Designing a minibinder against a DinB family protein

The target is a DinB family protein from Deinococci, possibly a single domain of it: MDPFLQGDVQGVDAQRSAWLRGLEHLEQVLARWTDGLDADGYWWTPADELNPIASLVRHIGGSSLRLLRYAQGTMPTDALRQEGAHDFDRTGTDGAAVYALCRDRLREVRQGLLALGPADYGLVREVGRKRVPVRTTIIVQHLLEHAHAHAGQVVVMRKLYDVLEGEAGVSRPAQRG

The starting design is a 71-residue minibinder: GLEEIIEEMLDRVKDEFSDETLKILRKIFYKILDKLEDTDDEEERVRKLKRAIALMLDYGDLSSDDDDDDE

Backbone model:
């Protein structure tokens, strides 16, 4: 069932319920559209102008965690911030490992959102190196919008891969019963 | 040919995208056309190209690289 149709998260206020349902939907989209993806597929792209799925997933995980840190009233560590400069590099580890790290980071984002409460919602935080003042709720809204936009790109890249490489024959493992 | 399919689609959508986006889309479509050289059947190449074009029109913002979480 689509998470928004499940309503409030039990024991969680309306604002956090909306955030958690959005995050749950993000996780479902990423799981669905990376399911069965092989090592070549994670790093595949038809054109340099399009980021491969592994880069997109790396960026989703890193960006979401960095934005959570700002929403908490803190700063990402220097190491986490420096990762962002390399999210879209066309080099990296095994794509399945990249996805697993993203999944772990989104679980951490979920825990961070649960730790926020009504006292945090109106607080003005500082975002980025320029310390732009932004309210907590707006940072979290952007976190979800940004991640979902990139998840849409993952869906397109998976569909392109399947059309352009999967129909060429049996180069992919069989996936059905 | 297949180039005509690309150019006809770009012309059809020219008022829906910025000139910068149309330039990027053209580059992507011609790179996809190059990948289709591995597909020998012309009808299959046309079908794959048309599908890829439709998918790219759903991709989202293709303009300059922005770091959405840096600001």
């Amino acid at each position: 069932m689509d998470p928004f149709l499940q309503g409030d998260v039990q024991g969680v206020d309306a604002q956090r319920s909306a955030w958690l349902r959005g995050l749950e939907h993000l996780e479902q989209v990423l799981a669905r559209w990376t399911d069965g993806l092989d090592a070549d597929g994670y790093w595949w792209t038809p054109a340099d102008e399009l980021n491969p799925i592994a880069s997109l997933v790396r960026h989703i995980g890193g960006s979401s965690l960095r934005l959570l840190r700002y929403a908490q009233g803190t700063m990402p560590t220097d190491a986490l911030r420096q990762e962002g400069a390399h999210d879209f590099d066309r080099t990296g580890t095994d794509g399945a490992a990249v996805y697993a790290l993203c999944r772990d980071r989104l679980r951490e984002v979920r825990q961070g959102l649960l730790a926020l409460g009504p006292a945090d919602y109106g607080l003005v935080r500082e975002v980025g190196r320029k310390r732009v003042p932004v309210r907590t709720t707006i940072i979290v809204q952007h976190l979800l919008e940004h991640a979902h936009a990139h998840a849409g790109q993952v869906v397109v890249m998976r569909k392109l891969y399947d059309v352009l490489e999967g129909e060429a024959g049996v180069s992919r493992p069989a996936q059905r019963g | 040919g297949l180039e005509e399919i690309i150019e006809e689609m770009l012309d059809r959508v020219k008022d829906e995208f910025s000139d910068e986006t149309l330039k990027i889309l053209r580059k992507i479509f011609y790179k996809i056309l190059d990948k289709l050289e591995d597909t020998d059947d012309e009808e299959e190449r046309v079908r794959k190209l048309k599908r890829a074009i439709a998918l790219m029109l759903d991709y989202g913002d293709l303009s300059s690289d922005d770091d959405d979480d840096d600001e």

In the starting model, binder helices 2 and 3 lie across a target loop, Pro46 to Leu50, and a target helix running from Gln153 to Leu164. The surface is largely hydrophobic, with charges at target Glu49 and Lys159. The binder ends in an acidic tail. All structures here are computed, and every outcome is a prediction from a modeled interface rather than a measurement. Each round is compared with the parent sequence, the best design so far.

Round 1 is p.Lys31Tyr/p.Met56Phe. Binder Lys31 touches target Ala47 and forms a salt bridge with Glu49, while binder Met56 rests on target Leu50. Predicted binding is far weaker. The variant has no reliable modeled placement; the aromatic rings may crowd the loop, but neither can be singled out.

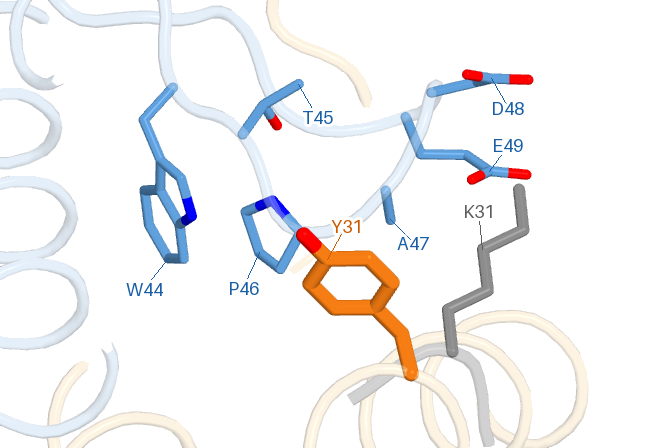
p.Lys31Tyr near target Ala47 and Glu49, with the old side chain gray, the new one orange and target residues blue. The close-ups each come from a single predicted structure, whose polar contacts are dashed; the text follows the consensus of the predictions, so the two can differ.

Round 2, p.Glu71Tyr, changes the binder's last residue, which lies against target Lys130. Predicted affinity holds about level. The tyrosine meets target Leu67, Tyr70 and Val127 and hydrogen bonds to His142 and, through its backbone, Arg66, yet these contacts bring no clear gain.

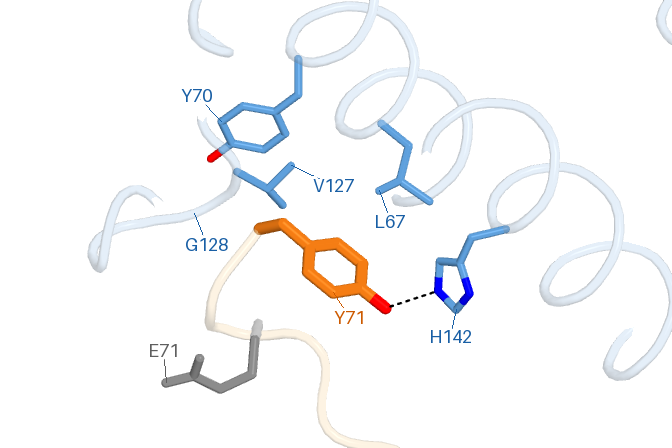
p.Glu71Tyr near target Leu67, Val127 and His142, with the old binder laid onto the new pose.

Round 3, p.Asp68Glu, lengthens a tail residue with no stable partner. The prediction hardly moves. Salt bridges form from binder Glu68 to target Arg66 and from binder Lys35 to target Glu165, perhaps repaying only the cost of shedding water.

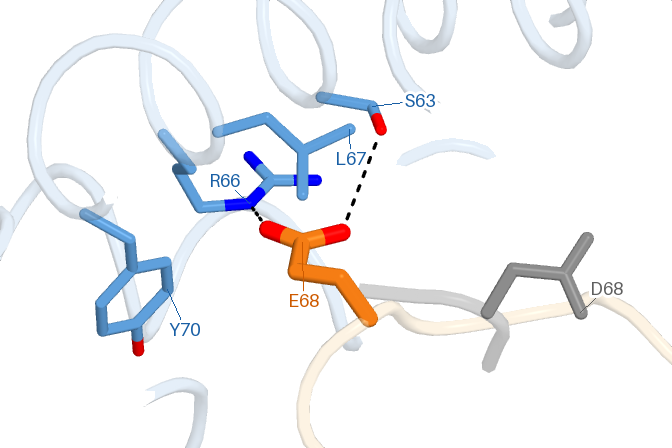
p.Asp68Glu near target Arg66, with the old binder laid onto the new pose.

Round 4 brings p.Ile28Val/p.Leu36Ala to helix 2, where the isoleucine contacts target Ala47, Glu49 and Leu50, and the leucine target Leu164. Predicted affinity falls sharply. The valine keeps only target Leu50, the alanine makes no lasting contact, and binder Lys31 loses its salt bridge. Reduced hydrophobic coverage probably outweighs the contacts gained elsewhere.

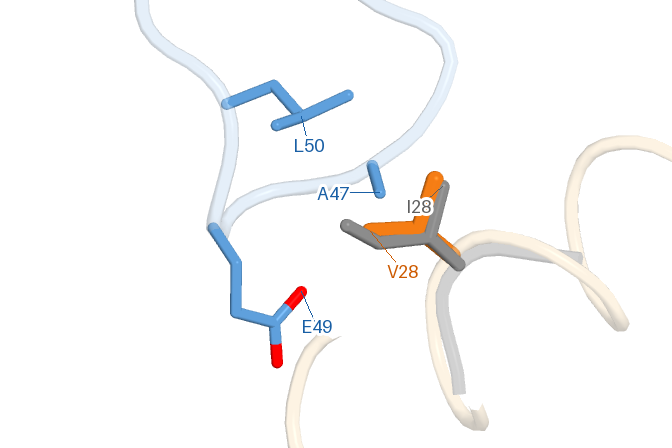
p.Ile28Val beside target Ala47, Glu49 and Leu50.

Round 5 is p.Leu55Trp/p.Asp69Ser. The leucine, in helix 3, sits against target Lys159 and Leu160; the aspartate grazes target Leu67 and Tyr70. Predicted binding is about the same. Tryptophan keeps the leucine's partners and takes over target Val163 from binder Arg51, suggesting room for a larger hydrophobic group. The serine just brushes target Leu67.

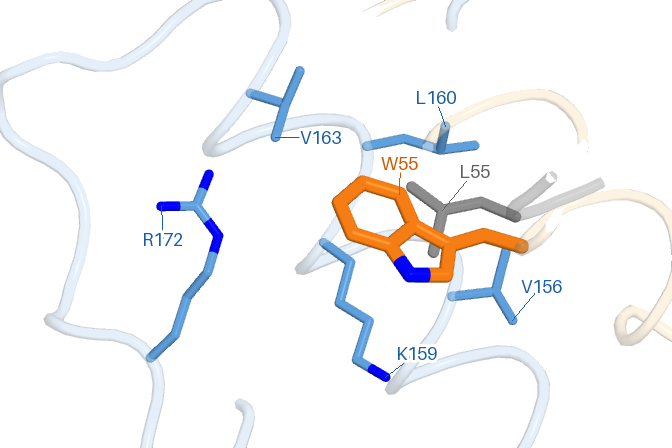
p.Leu55Trp beside target Lys159, Leu160 and Val163.

Round 6 makes p.Ala52Glu/p.Tyr59His in helix 3. The alanine just reaches target Leu160, and the tyrosine covers target Leu50, Gln153, Val156 and Met157. The variant comes out far behind in the prediction, with no dependable pose. A charge beside hydrophobic surface, a smaller and more polar ring, or both could be responsible.

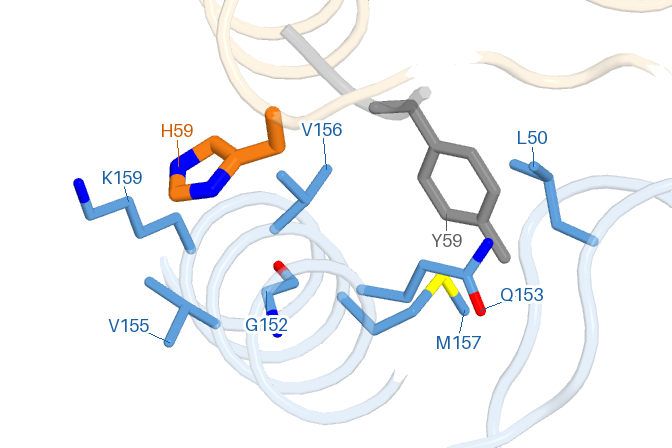
p.Tyr59His near target Leu50, Gln153 and Val156, with the variant laid onto the earlier pose.

Round 7, p.Asp70Lys, reverses a tail charge that has no regular target contact. Predicted affinity is essentially unchanged. The lysine only skims target Lys130, so it probably stays mostly in solvent.

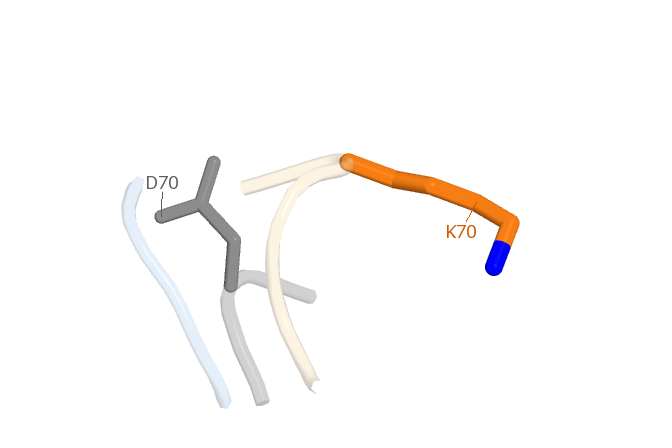
p.Asp70Lys, with the old binder laid onto the new pose and no target residue close enough to draw.

Round 8, p.Asp69Asn, neutralizes the aspartate that grazes target Leu67 and Tyr70. The prediction is a near tie. The asparagine brushes target Gly128 and binder Asp70 hydrogen bonds to target Ser63, as might be expected of a loose tail trading minor contacts.

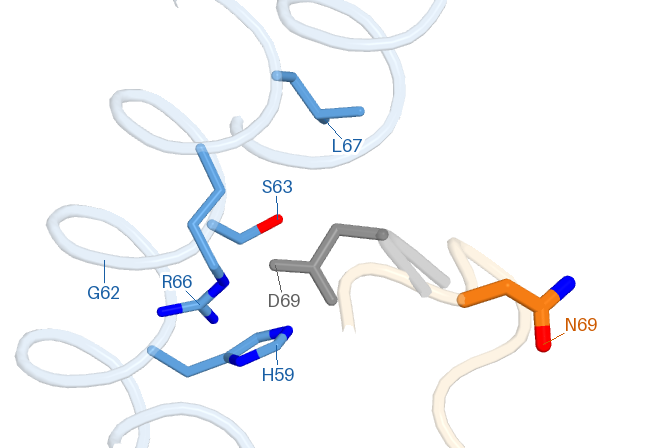
p.Asp69Asn near target Ser63, Arg66 and Leu67.

Round 9 is p.Arg47Tyr/p.Leu55Asn in helix 3. The arginine has no stable partner, while the leucine contacts target Lys159 and Leu160. The pair is expected to reduce affinity. The tyrosine stays unengaged and the asparagine loses target Leu160, making lost hydrophobic packing the likelier cause.

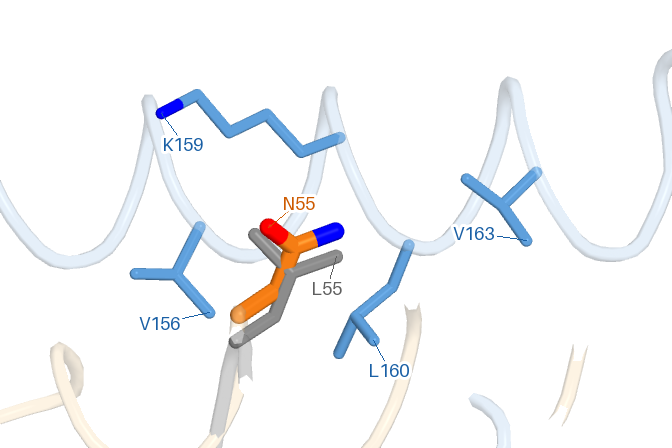
p.Leu55Asn beside target Lys159 and Leu160.

Round 10, p.Ile32Val, shortens a helix 2 residue spanning target Pro46 and Leu164. Predicted binding is weaker. Valine retains only target Leu164, so isoleucine's extra carbon appears necessary to bridge the loop and helix.

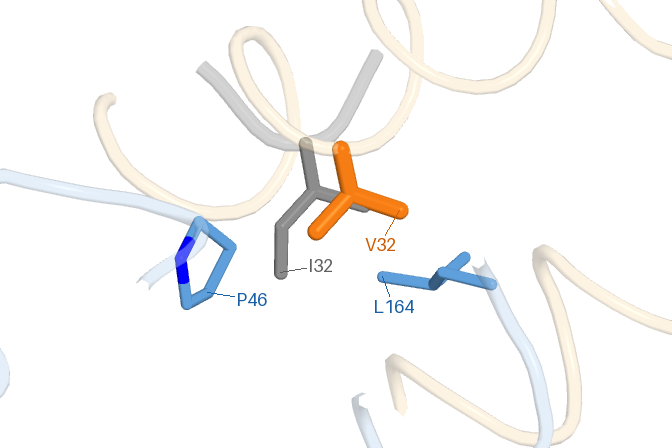
p.Ile32Val with target Pro46 and Leu164.

Round 11, still on the starting design, is p.Arg51Glu/p.Ser64Leu. The arginine, in helix 3, touches target Val163 and lies near the like charge of target Lys159; the serine, in the tail, has no settled contact. Predicted affinity rises, and the variant becomes the parent sequence. Glutamate keeps target Val163 without the repulsion, and leucine lightly meets target Glu49 and Gln153. Charge relief is a plausible reason, though neither substitution is tested alone.

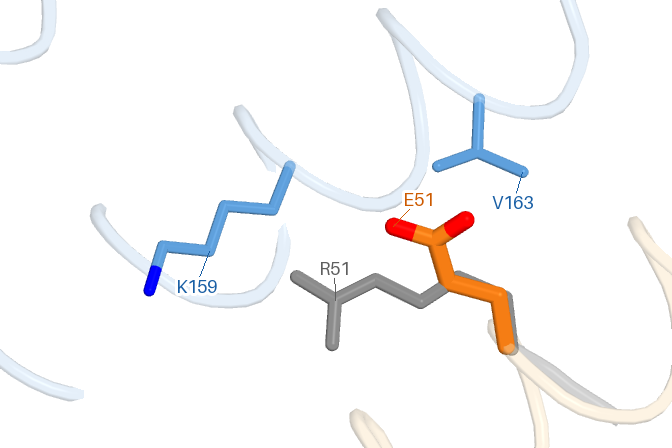
p.Arg51Glu beside target Lys159 and Val163.

Round 12, p.Ser63Ala, alters an unengaged loop residue just past helix 3. Predicted binding is stronger, and the substitution is carried forward. Alanine settles on target Val156 and the pose shifts. Binder Lys48 and Ala52 reach target Leu164, the lysine also hydrogen bonding to its backbone, while binder Tyr59 leaves target Leu50, Gln153 and Met157. The gain may reflect both the nonpolar contact and the new seating.

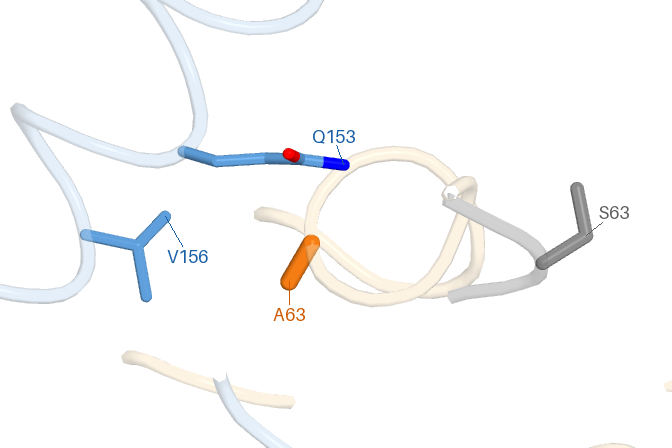
p.Ser63Ala near target Gln153 and Val156, with the old binder laid onto the new pose.

Round 13 is p.Lys35Ile/p.Tyr59Gly. The lysine, in helix 2, rests on target Pro46; the tyrosine now contacts target Val156 and hydrogen bonds to Lys159. Predicted affinity falls. Isoleucine adds target Leu164, but glycine scarcely reaches Val156, and binder Ile32 and Lys48 lose target Pro46 and Leu164, respectively. Removing the ring and placing flexible glycine in a helix may both contribute.

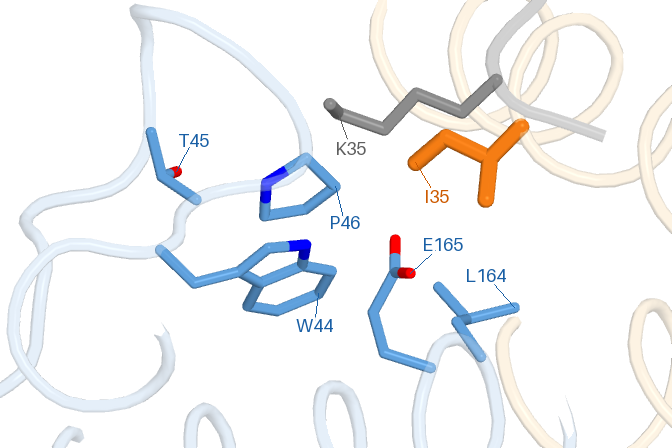
p.Lys35Ile beside target Pro46 and Leu164.

Round 14, p.Lys31Ala/p.Asp69Ala, replaces the lysine on target Ala47 and Glu49 and an aspartate now grazing target His142. Predicted binding stays much the same. Binder Ala31 keeps target Ala47, and binder Ala69 still grazes target His142. The salt bridge to target Glu49 is gone and so seems dispensable.

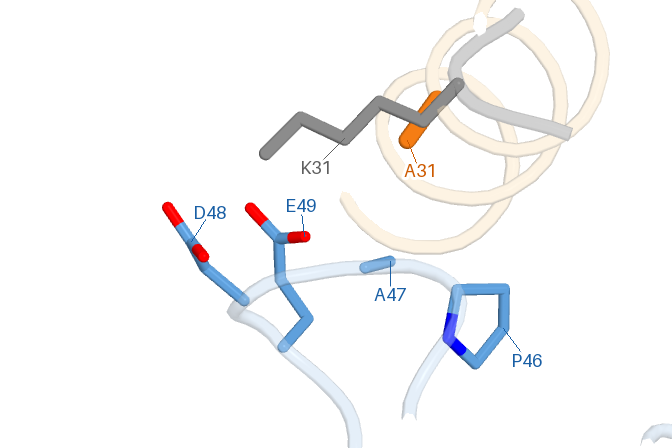
p.Lys31Ala beside target Ala47 and Glu49.

Round 15, p.Ala52Phe, enlarges a residue lying against target Leu164. It comes out behind in the prediction. The ring reaches target Trp44, Pro46, Leu160 and Leu164, but binder Ile28 loses target Glu49, and binder Lys31 loses target Ala47 and Glu49. The bulk may lever helix 2 away from the target loop.

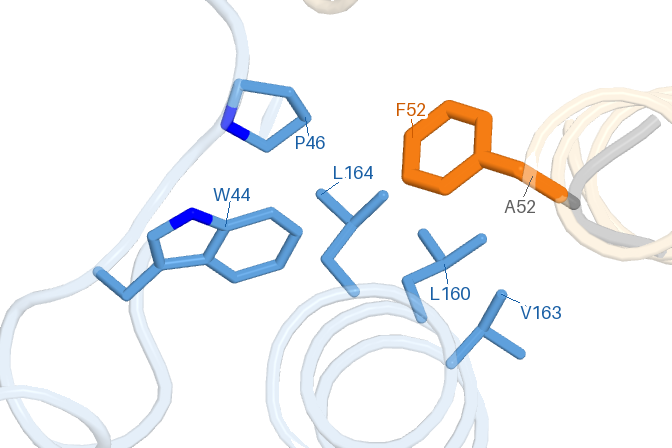
p.Ala52Phe among target Trp44, Pro46, Leu160 and Leu164.

Round 16, p.Leu55Ala, trims the leucine on target Lys159 and Leu160. It is expected to reduce affinity greatly. Alanine loses target Leu160, and binder Lys48 and Ala52 come off target Leu164. As with asparagine, the likely problem is the missing hydrophobic cover for target Leu160.

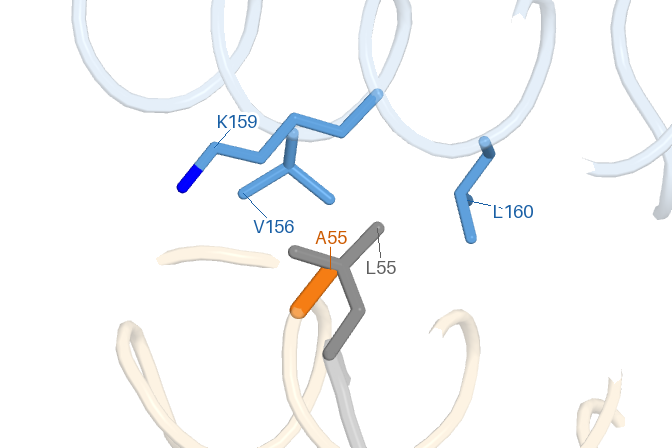
p.Leu55Ala beside target Val156, Lys159 and Leu160.

Round 17 is p.Leu55Ile/p.Glu71Trp. The leucine contacts target Lys159 and Leu160; the glutamate now makes a backbone hydrogen bond to target Tyr70 and a salt bridge with Arg129. The pair comes out ahead in the prediction and enters the parent sequence. Isoleucine keeps the leucine's partners and tryptophan lies on target Leu67, Val127 and His142, although binder Lys48 loses its hydrogen bond. The ring may anchor the tail, but tyrosine reaches that patch without benefit in round 2, so isoleucine's fit could matter as much.

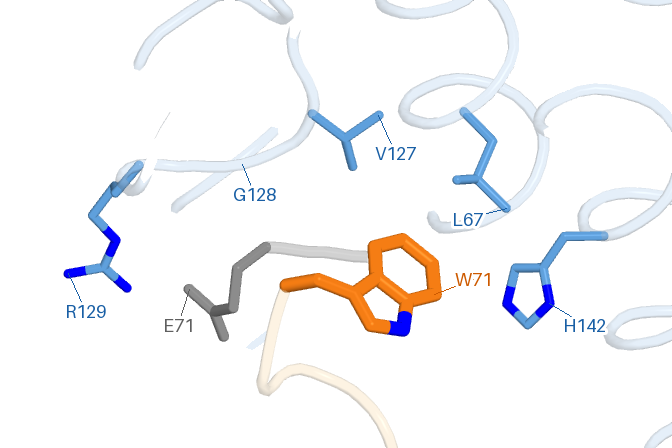
p.Glu71Trp beside target Leu67, Val127 and His142.

Round 18, p.Asp67Ser/p.Asp70Ser, removes two tail charges, the first brushing target Phe88 and the second unengaged. Predicted affinity is about level, and the parent sequence stays. Neither serine finds a lasting partner. Binder Lys27 gains a salt bridge with target Glu49 while binder Trp71 loses target His142, changes that may offset each other.

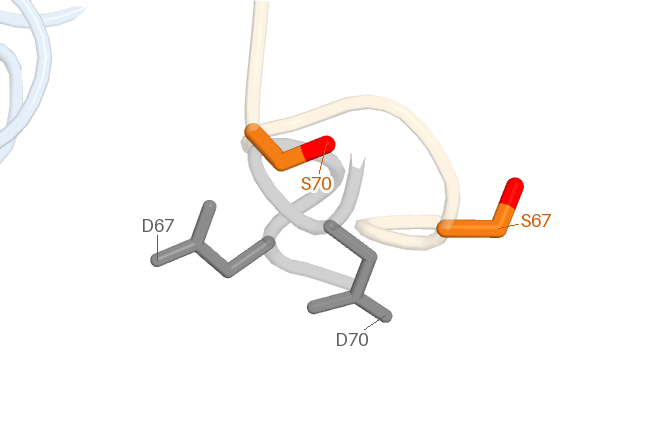
p.Asp67Ser/p.Asp70Ser, with the old binder laid onto the new pose and no target residue close enough to draw.

The best design is that of round 17, carrying p.Arg51Glu/p.Leu55Ile/p.Ser63Ala/p.Ser64Leu/p.Glu71Trp: GLEEIIEEMLDRVKDEFSDETLKILRKIFYKILDKLEDTDDEEERVRKLKEAIAIMLDYGDLALDDDDDDW

Its predicted binding is far stronger than the starting design's, and its interface is modeled with confidence.

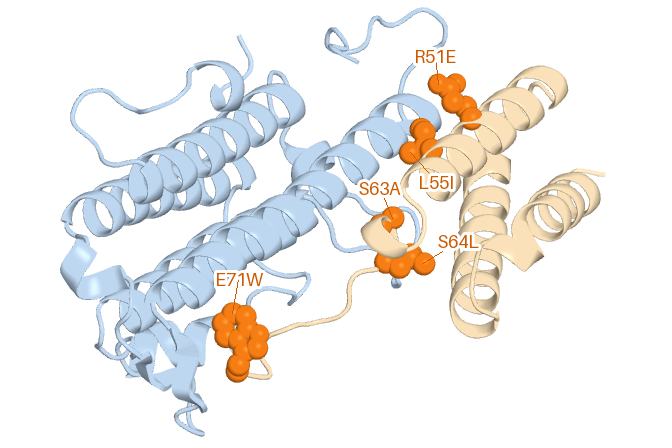
The whole final complex, with the target pale blue, the binder pale orange and side chains that differ from the start as orange spheres.

The predictions favor a binder that covers the target's loop and helix with well-fitted hydrophobic side chains. In helix 2, that means Ile32 across target Pro46 and Leu164, together with binder Ile28 and Leu36, tested only as a pair. In helix 3, position 55 needs a hydrophobic group long enough to reach target Leu160, position 52 does best as alanine, and Tyr59 is worth keeping, though it is never changed alone. Alanine suits binder position 63, against target Val156. With less certain individual credit, the predictions also favor binder Glu51, which avoids repelling target Lys159 and pairs with target Arg172 in the final model, and binder Trp71 on target Leu67, Val127 and His142.

The predictions disfavor shrinking the central hydrophobic residues or making them polar, and adding bulk, or possibly charge, at binder position 52. Adjusting charges at binder positions 67 to 70 or adding peripheral salt bridges does little for predicted affinity.